# Recognition of LAMTOR5 by an antibody Fv

LAMTOR5, here from a percomorph fish, is a subunit of the lysosomal Ragulator complex. Its site comprises the end of a helix, neighbouring loops and strand residues, and the C-terminal tail. All structures and binding outcomes below are computed, not measured.

Target sequence: MESTLEQHLDDTMKKPAVVGVLCTDQQGHNLGCRGSLTDEHGGVVSVLAKQAAALVKDPTDTPTVCLESESGNILVRSHGTITVAVHKIAS

Starting Fv: VH: EVQLVESGAEVKKPGSSVKVSCKASGGSFRSYAGSWVRQAPGQGLEWMGRILSQYDFIRYAQKFQGRVTITADESTSTAYMELSSLRSEDTAVYYCARDSPSKDGIYMAYWGQGTTVTVSS VL: QSALTQPASVSGSLGQSVTISCTGTSSDVEDLLGLSWYQQHPGKAPNLMIYDTNRASGVSNRFSGSKSGNTASLTISGLQAEDEADYYCSSLAEGIKSVFGGGTKLTVL

Folding the sequences together gives this model.
């Protein structure tokens, strides 16, 4: 029986221009990843999401961090206790 | 300045494999992103697969999944496409194409001259 | 069945304009991400003409691209004999996979 998280990772990788996806817990532990994003990104991704949340006055407002570079965009957002990072080649 | 030169024409028997090479010059091969596209006689273009060498990330069209292998060799600046279990309907011209460096998309900006592969018994 | 639909052929007279359409018919191509247009003369490799709605380097300003909704258009103005060729649109589909439209043969009358 495939986990719902594994299916979500596979579905995310099917979206146009997506080359990587990573899910972490609140401590940055890798819950699952595909493609260009791997275990080694977990800590950084979770810290970015946590620091971004500290910039927002309303604690129920969940910011998205967008890291734009020549390699495309990495979008980082928390969803409850899970942080998701998605790497897209085209924006 | 960016140029792609493919290997020569091949005549193959059904059930065999073919490996077409695509030597790139100009531009950096470390960030190579490229596609393989085929065209059967009198038919349209058919995308086969793409490699992003920077990420070791490869995807194939479903039609070719399990028969096609795309690789790249940075030391020789050469990309390869191998198609196995050849059938007569695999008779086609095989093109390599390289993406332009761009933030916004994956566009087949530069093309090899094409390699004719004929599968006959 | 390509998820990108093009007319099989179009024609136009010298000096006039012609428009070739490309329509994304499935959810993974309907946004036309990575849209591009290629020209192919007989016996030659394809040549990139338009990426998204921008002309590729060295392409005549007689060629223009546009898109709206799930439909893209390639317009060739001031039609010349050498414009007679096959034209393909392409788009990203699933992930980094691309698809081509079925191609359009342009005949210059």
């Amino acid at each position: 029986m495939e986990s719902t998280l594994e299916q979500h990772l596979d579905d995310t990788m099917k979206k146009p221009a997506v080359v990587g996806v990573l899910c972490t817990d609140q401590q940055g532990h890798n819950l699952g990843c595909r493609g260009s994003l791997t275990d080694e990104h977990g800590g950084v991704v979770s810290v970015l999401a946590k620091q971004a949340a500290a910039l927002v006055k309303d604690p129920t407002d969940t910011p998205t961090v967008c890291l734009e570079s020549e390699s495309g965009n990495i979008l980082v957002r928390s969803h409850g206790t899970i942080t998701v990072a998605v790497h897209k080649i085209a924006s | 300045e960016v140029q792609l030169v493919e290997s020569g024409a091949e005549v193959k028997k059904p059930g065999s494999s073919v490996k077409v090479s695509c030597k790139a010059s100009g531009g950096s091969f470390r960030s190579y992103a490229g596609s393989w596209v085929r065209q059967a006689p009198g038919q349209g273009l058919e995308w086969m697969g793409r490699i992003l060498s920077q990420y070791d990330f490869i995807r194939y069209a479903q039609k070719f999944q399990g028969r096609v292998t795309i690789t790249a060799d940075e030391s020789t600046s050469t990309a390869y496409m191998e198609l196995s279990s050849l059938r007569s309907e695999d008779t086609a011209v095989y093109y390599c194409a390289r993406d332009s460096p761009s933030k916004d998309g994956i566009y087949m900006a530069y093309w090899g001259q094409g390699t004719t592969v004929t599968v006959s018994s | 069945q390509s998820a990108l639909t093009q007319p099989a052929s179009v024609s136009g007279s010298l000096g006039q304009s012609v428009t070739i359409s490309c329509t994304g018919t499935s959810s993974d191509v309907e946004d036309l991400l990575g849209l591009s247009w290629y020209q192919q003369h007989p016996g030659k490799a394809p040549n990139l003409m338009i990426y998204d709605t921008n002309r590729a380097s060295g392409v005549s300003n007689r060629f223009s691209g546009s898109k709206s909704g799930n439909t893209a258009s390639l317009t060739i103005s001031g039609l010349q004999a050498e414009d007679e060729a096959d034209y393909y649109c392409s788009s990203l589909a699933e992930g980094i996979k691309s698809v081509f439209g079925g191609g359009t043969k342009l005949t210059v009358l």

Binder residues carry H: for the heavy chain or L: for the light chain, and target residues have no prefix. Numbering is sequential along each chain, not by an antibody scheme. Initially, H:Tyr55 lies against Ser36 and His87, H:Phe57 against Met13, Val19 and Gly35, and H:Ile106 against Ile89, while the light chain meets Lys14, Pro16 and Ala17. Each variant is built from and compared with the incumbent, the best design so far.

## 1. L:p.Ala93Gly

L:Ala93, in CDR-L3, only grazes Lys14 and Pro16. Binding-wise, the glycine variant is predicted to be essentially unchanged, and the incumbent stays. Glycine still brushes Pro16, and the lost methyl group seems to contribute little.

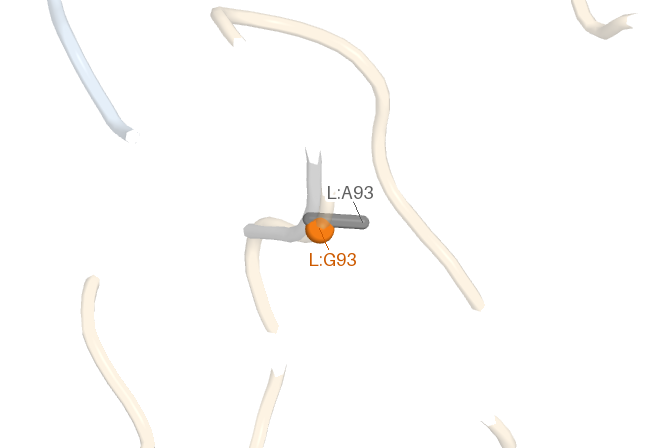
L:p.Ala93Gly, with the old side chain gray and the new orange; target residues, blue in close-ups, are too distant to appear here. In every panel, a dashed line is a polar contact in that particular model; the description keeps to bonds found in a majority of the models.

## 2. L:p.Ala93Ser

The same peripheral alanine gains a hydroxyl group. Modelled binding after this change is on par with that of the incumbent, which is retained. Serine also just brushes Pro16, suggesting that several small residues serve equally well.

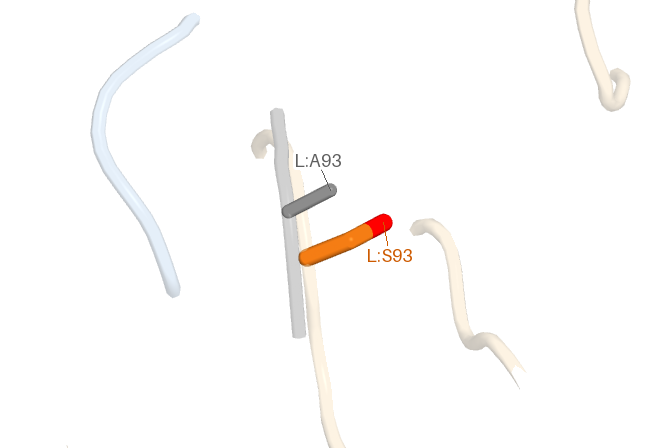
L:p.Ala93Ser, with no target residue near enough to draw.

## 3. L:p.Ile96Pro

L:Ile96, in CDR-L3, lightly touches Val18 and Val19. If the binder takes on proline here, its engagement is expected to be impaired, so isoleucine stays. No reliable pose emerges. Proline restricts the backbone and removes an amide hydrogen, which may distort the loop beside the hydrogen-bonding L:Gly95.

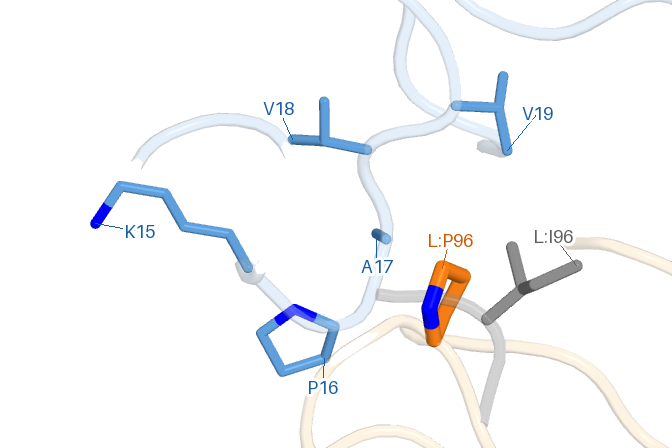
L:p.Ile96Pro beside target residues Lys15 through Val19.

## 4. H:p.Gly34Ser

H:Gly34, in CDR-H1, makes no persistent target contact. Per the model, serine probably leaves recognition intact, and the change is not carried forward. Serine makes no lasting contact either, and the Fv apparently has room for it.

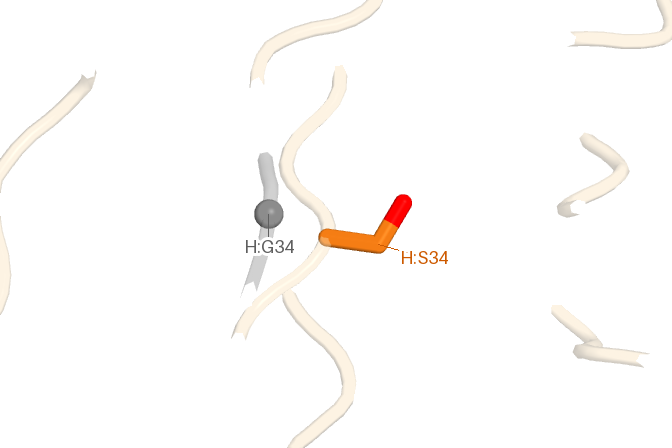
H:p.Gly34Ser, with no target residue within drawing range.

## 5. H:p.Leu52Ile

H:Leu52, in CDR-H2, skims Val19 and Ile89. Predicted binding of the isoleucine variant is improved, and it becomes the incumbent. H:Ile52 rests against Ile89, while H:Ile106 loses its close contact there. Moving the branch nearer the backbone may fit this nonpolar patch better.

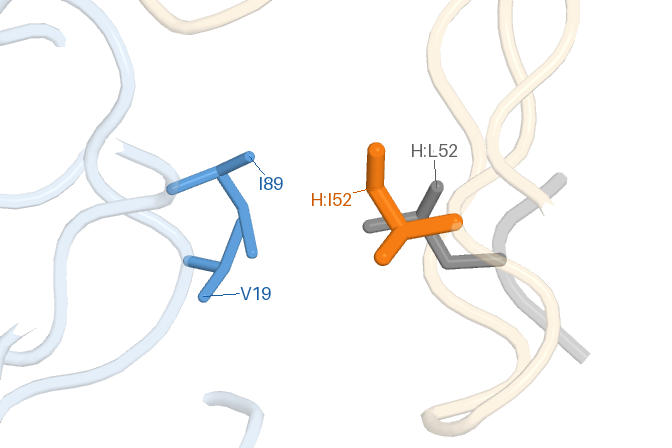
H:p.Leu52Ile with target residues Val19 and Ile89.

## 6. H:p.Ile106Leu

H:Ile106, in CDR-H3, now only grazes Ile89. Computed binding with leucine is better than that of the incumbent, and the change is kept. H:Leu106 settles against Ile89, although L:Leu92 loses a contact with Pro16. Leucine branches farther out, which plausibly brings its methyl groups within reach of Ile89.

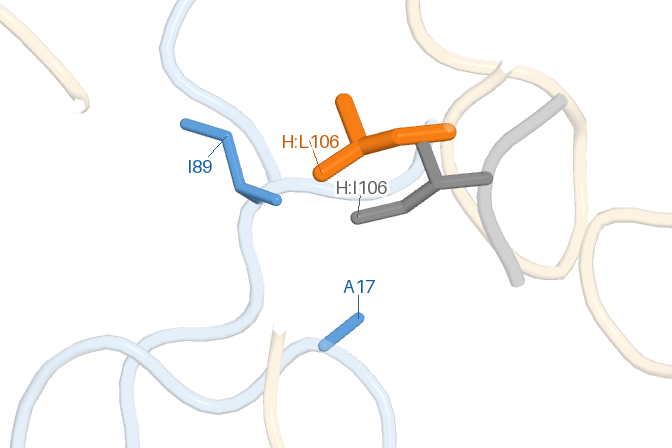
H:p.Ile106Leu with target residues Ala17 and Ile89.

## 7. L:p.Gly95Gln

The backbone of L:Gly95, in CDR-L3, hydrogen-bonds to the backbones of Lys14 and Ala17. If the binder takes on glutamine, its engagement is predicted to be severely impaired, so glycine stays. The variant cannot be placed with confidence. A side chain probably obstructs the close approach of the two main chains.

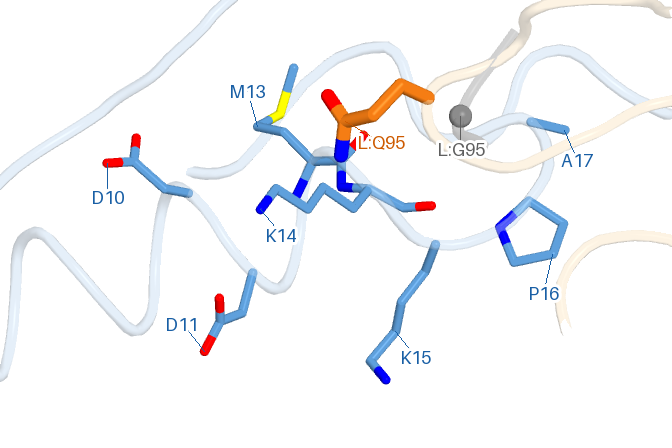
L:p.Gly95Gln laid onto the earlier design's pose, with target residues including Met13 through Ala17.

## 8. H:p.Tyr55Met

H:Tyr55, in CDR-H2, lies against Ser36 and His87. Per the model, methionine probably impairs recognition greatly, and tyrosine is retained. Methionine keeps both partners and adds Val19, and L:Leu92 regains Pro16, so the contacts do not explain the loss. A flexible chain may substitute poorly for a rigid aromatic ring.

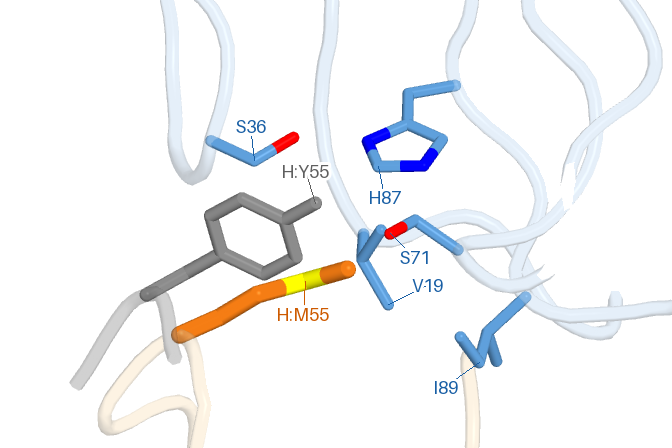
H:p.Tyr55Met with target residues Val19, Ser36, Ser71, His87 and Ile89.

## 9. L:p.Gly95Glu

Glutamate replaces the glycine bonded to Lys14 and Ala17. Binding-wise, this variant is predicted to be badly impaired, and it is set aside. Its pose is uncertain. Any attraction to the target's nearby lysines apparently cannot offset the cost of a side chain here.

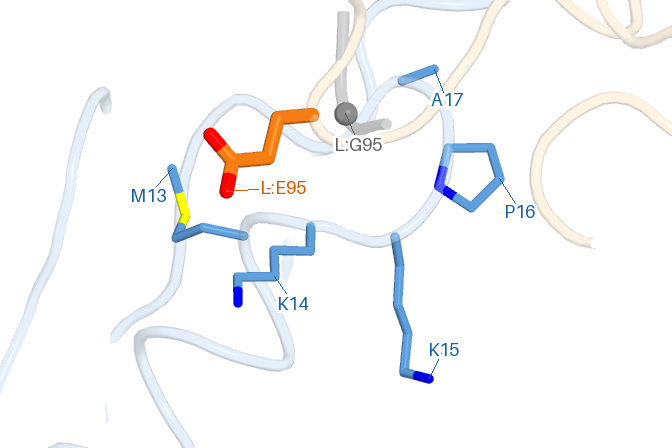
L:p.Gly95Glu laid onto the earlier design's pose, with target residues Met13 through Ala17.

## 10. H:p.Lys103Gly

H:Lys103, in CDR-H3, has only marginal contact with Ala90 and Ser91. Modelled binding with glycine is worse than that of the incumbent, which stands. Glycine makes a backbone hydrogen bond to Ser91, but H:Pro101 leaves Ala90 and H:Ser102 loses its main-chain pairing with Ser91. Added flexibility may unsettle the loop along the target's tail.

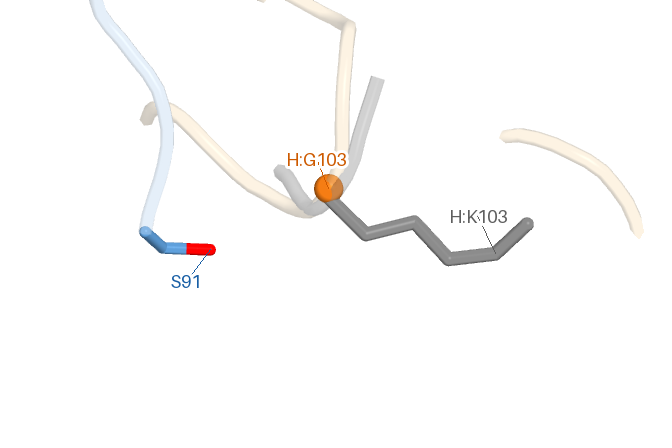
H:p.Lys103Gly with target residue Ser91.

## 11. L:p.Leu33Pro

L:Leu33, in CDR-L1, rests on Pro16. If the binder takes on proline, its engagement is expected to be enhanced, making this variant the incumbent. L:Pro33 keeps the contact and L:Leu92 joins it on Pro16, although a hydrogen bond between H:Ser102 and Ser91 is lost. The compact ring may stiffen the loop and let both residues close around Pro16.

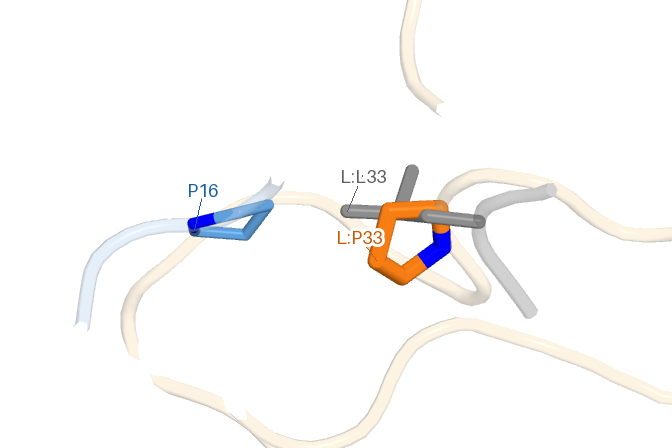
L:p.Leu33Pro with target residue Pro16.

## 12. L:p.Glu94Tyr

L:Glu94, in CDR-L3, lies alongside Lys14. Per the model, tyrosine probably impairs recognition severely, so glutamate stays. Tyrosine also contacts Lys14, so contact alone does not explain the result. Losing a negative charge near the lysine is a plausible cause, as is the added bulk.

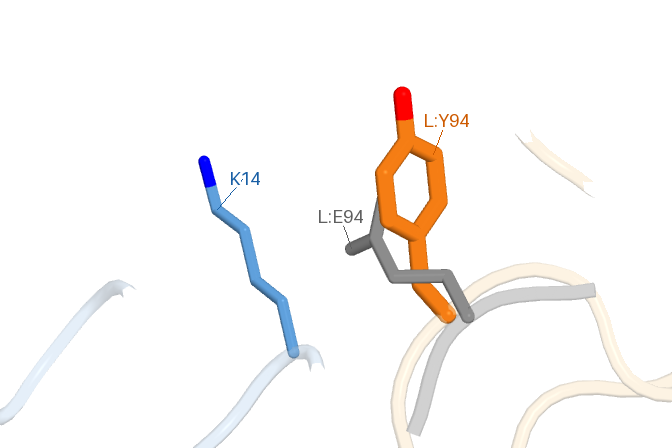
L:p.Glu94Tyr with target residue Lys14.

## 13. L:p.Leu92Gly

L:Leu92, in CDR-L3, covers Pro16 and Ala17. Computed binding of the glycine variant is impaired, and leucine remains. Glycine has no stable target contact. H:Ser102 gains a backbone hydrogen bond to Ser91, but this seemingly cannot replace the lost nonpolar packing.

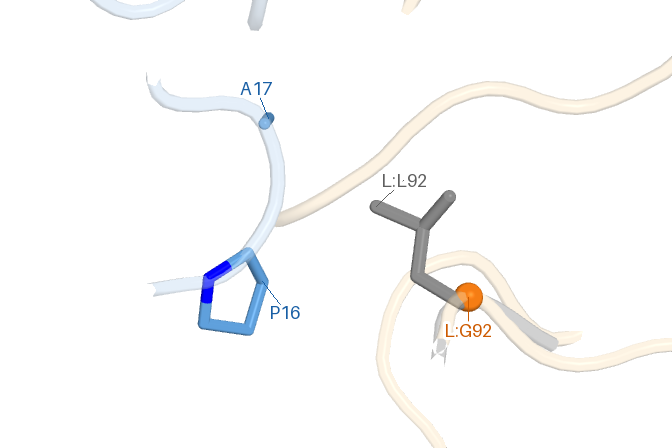
L:p.Leu92Gly with target residues Pro16 and Ala17.

## 14. H:p.Pro101Phe

H:Pro101, in CDR-H3, sits against Ala90 and Ser91. Predicted binding with phenylalanine is worse than that of the incumbent, and the change is dropped. The new ring meets Ile89 and Ala90, while H:Ser102 loses its main-chain pairing with Ser91. Proline probably holds the loop in a shape that supports that bond.

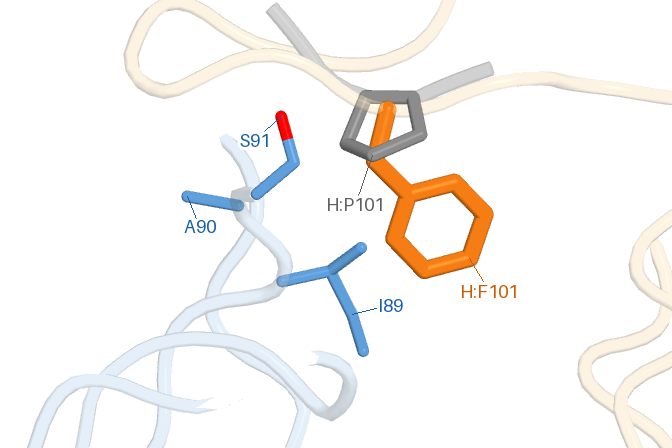
H:p.Pro101Phe with target residues Ile89, Ala90 and Ser91.

## 15. H:p.Tyr55Ile

Isoleucine replaces the tyrosine lying on Ser36 and His87. With this change, engagement is expected to be impaired, and the incumbent holds. Isoleucine contacts Val19 and His87 but not Ser36. Elsewhere, H:Ser31 reaches Glu70, H:Ile52 regains Ile89, and H:Ser102 adds a hydrogen bond to Ser91. As with methionine, extra contacts apparently cannot compensate for the missing phenolic ring.

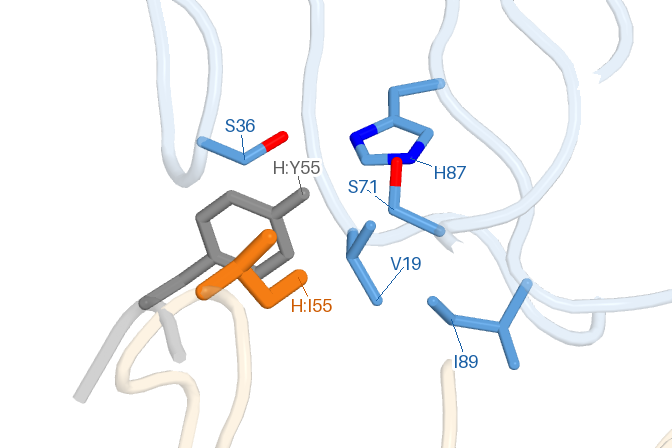
H:p.Tyr55Ile with target residues Val19, Ser36, Ser71, His87 and Ile89.

## 16. L:p.Gly95Phe

Phenylalanine replaces the glycine paired with Lys14 and Ala17. Per the model, this probably impairs recognition greatly, and glycine is kept. Again there is no dependable pose. Polar, charged and aromatic replacements fare alike, which suggests a need for glycine's small size or backbone freedom.

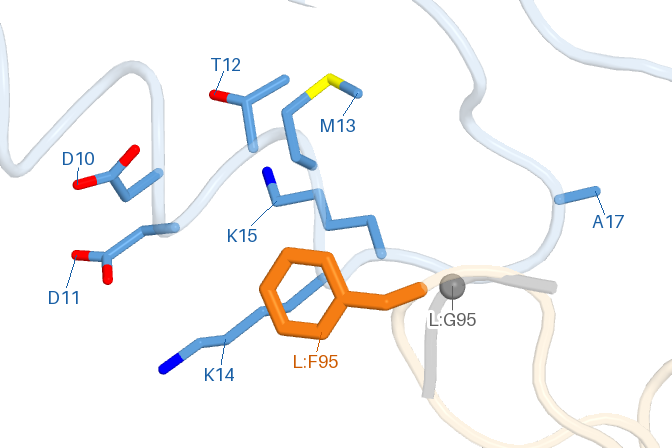
L:p.Gly95Phe laid onto the earlier design's pose, with target residues Asp10 through Lys15 and Ala17.

## 17. H:p.Gly105Trp

H:Gly105, in CDR-H3, faintly touches Ala17 and Ile89. Binding-wise, the tryptophan variant is predicted to be impaired, and it is not adopted. The indole lies on Pro16 and Ala17, but H:Pro101 loses Ala90 and H:Ser102 loses its main-chain pairing with Ser91. Its bulk may displace the loop from the tail.

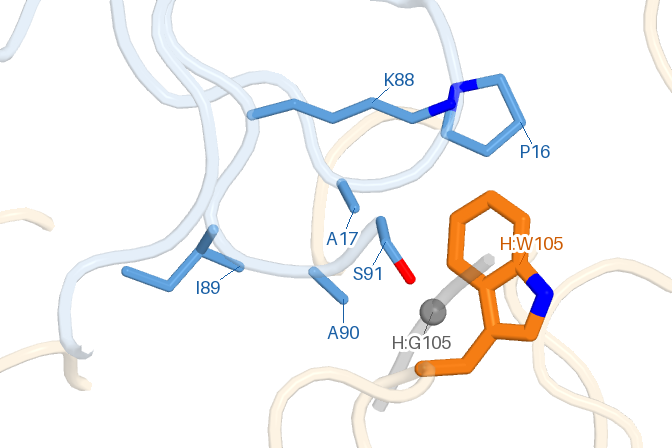
H:p.Gly105Trp with target residues Pro16, Ala17 and Lys88 through Ser91.

## What LAMTOR5 asks of a binder

The best design overall is variant 11, which combines H:p.Leu52Ile, H:p.Ile106Leu and L:p.Leu33Pro. Its predicted binding is far better than that of the starting Fv, and its interface is modelled with moderate confidence.

Final Fv: VH: EVQLVESGAEVKKPGSSVKVSCKASGGSFRSYAGSWVRQAPGQGLEWMGRIISQYDFIRYAQKFQGRVTITADESTSTAYMELSSLRSEDTAVYYCARDSPSKDGLYMAYWGQGTTVTVSS VL: QSALTQPASVSGSLGQSVTISCTGTSSDVEDLPGLSWYQQHPGKAPNLMIYDTNRASGVSNRFSGSKSGNTASLTISGLQAEDEADYYCSSLAEGIKSVFGGGTKLTVL

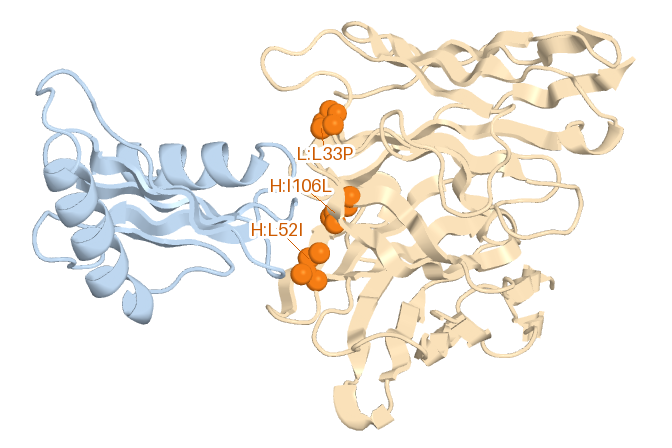
The final complex, with the target pale blue, the binder pale orange and side chains that differ from the start as orange spheres.

Along Lys14 to Ala17, the predictions favor a close backbone approach by L:Gly95, with acidic L:Glu94 beside Lys14. Nonpolar L:Pro33 and L:Leu92 cover Pro16, while L:Leu92 and L:Ile96 meet Ala17. L:Ala93 tolerates other small residues.

In CDR-H2, they favor aromatic H:Tyr55 against Ser36 and His87, and branched H:Ile52, although its contact with Ile89 comes and goes. H:Phe57 lies on Met13, Val19 and Gly35, but no variant tests it. At the tail, they favor H:Leu106 on Ile89, H:Pro101 on Ala90 and Ser91, and the backbone of H:Ser102 paired with Ser91.

The largest predicted penalties follow adding a side chain at L:Gly95 or replacing L:Glu94 with tyrosine or H:Tyr55 with methionine. Also best avoided are isoleucine at H:Tyr55, proline at L:Ile96, glycine at L:Leu92, and CDR-H3 changes that gain a contact at the expense of backbone pairing with the tail.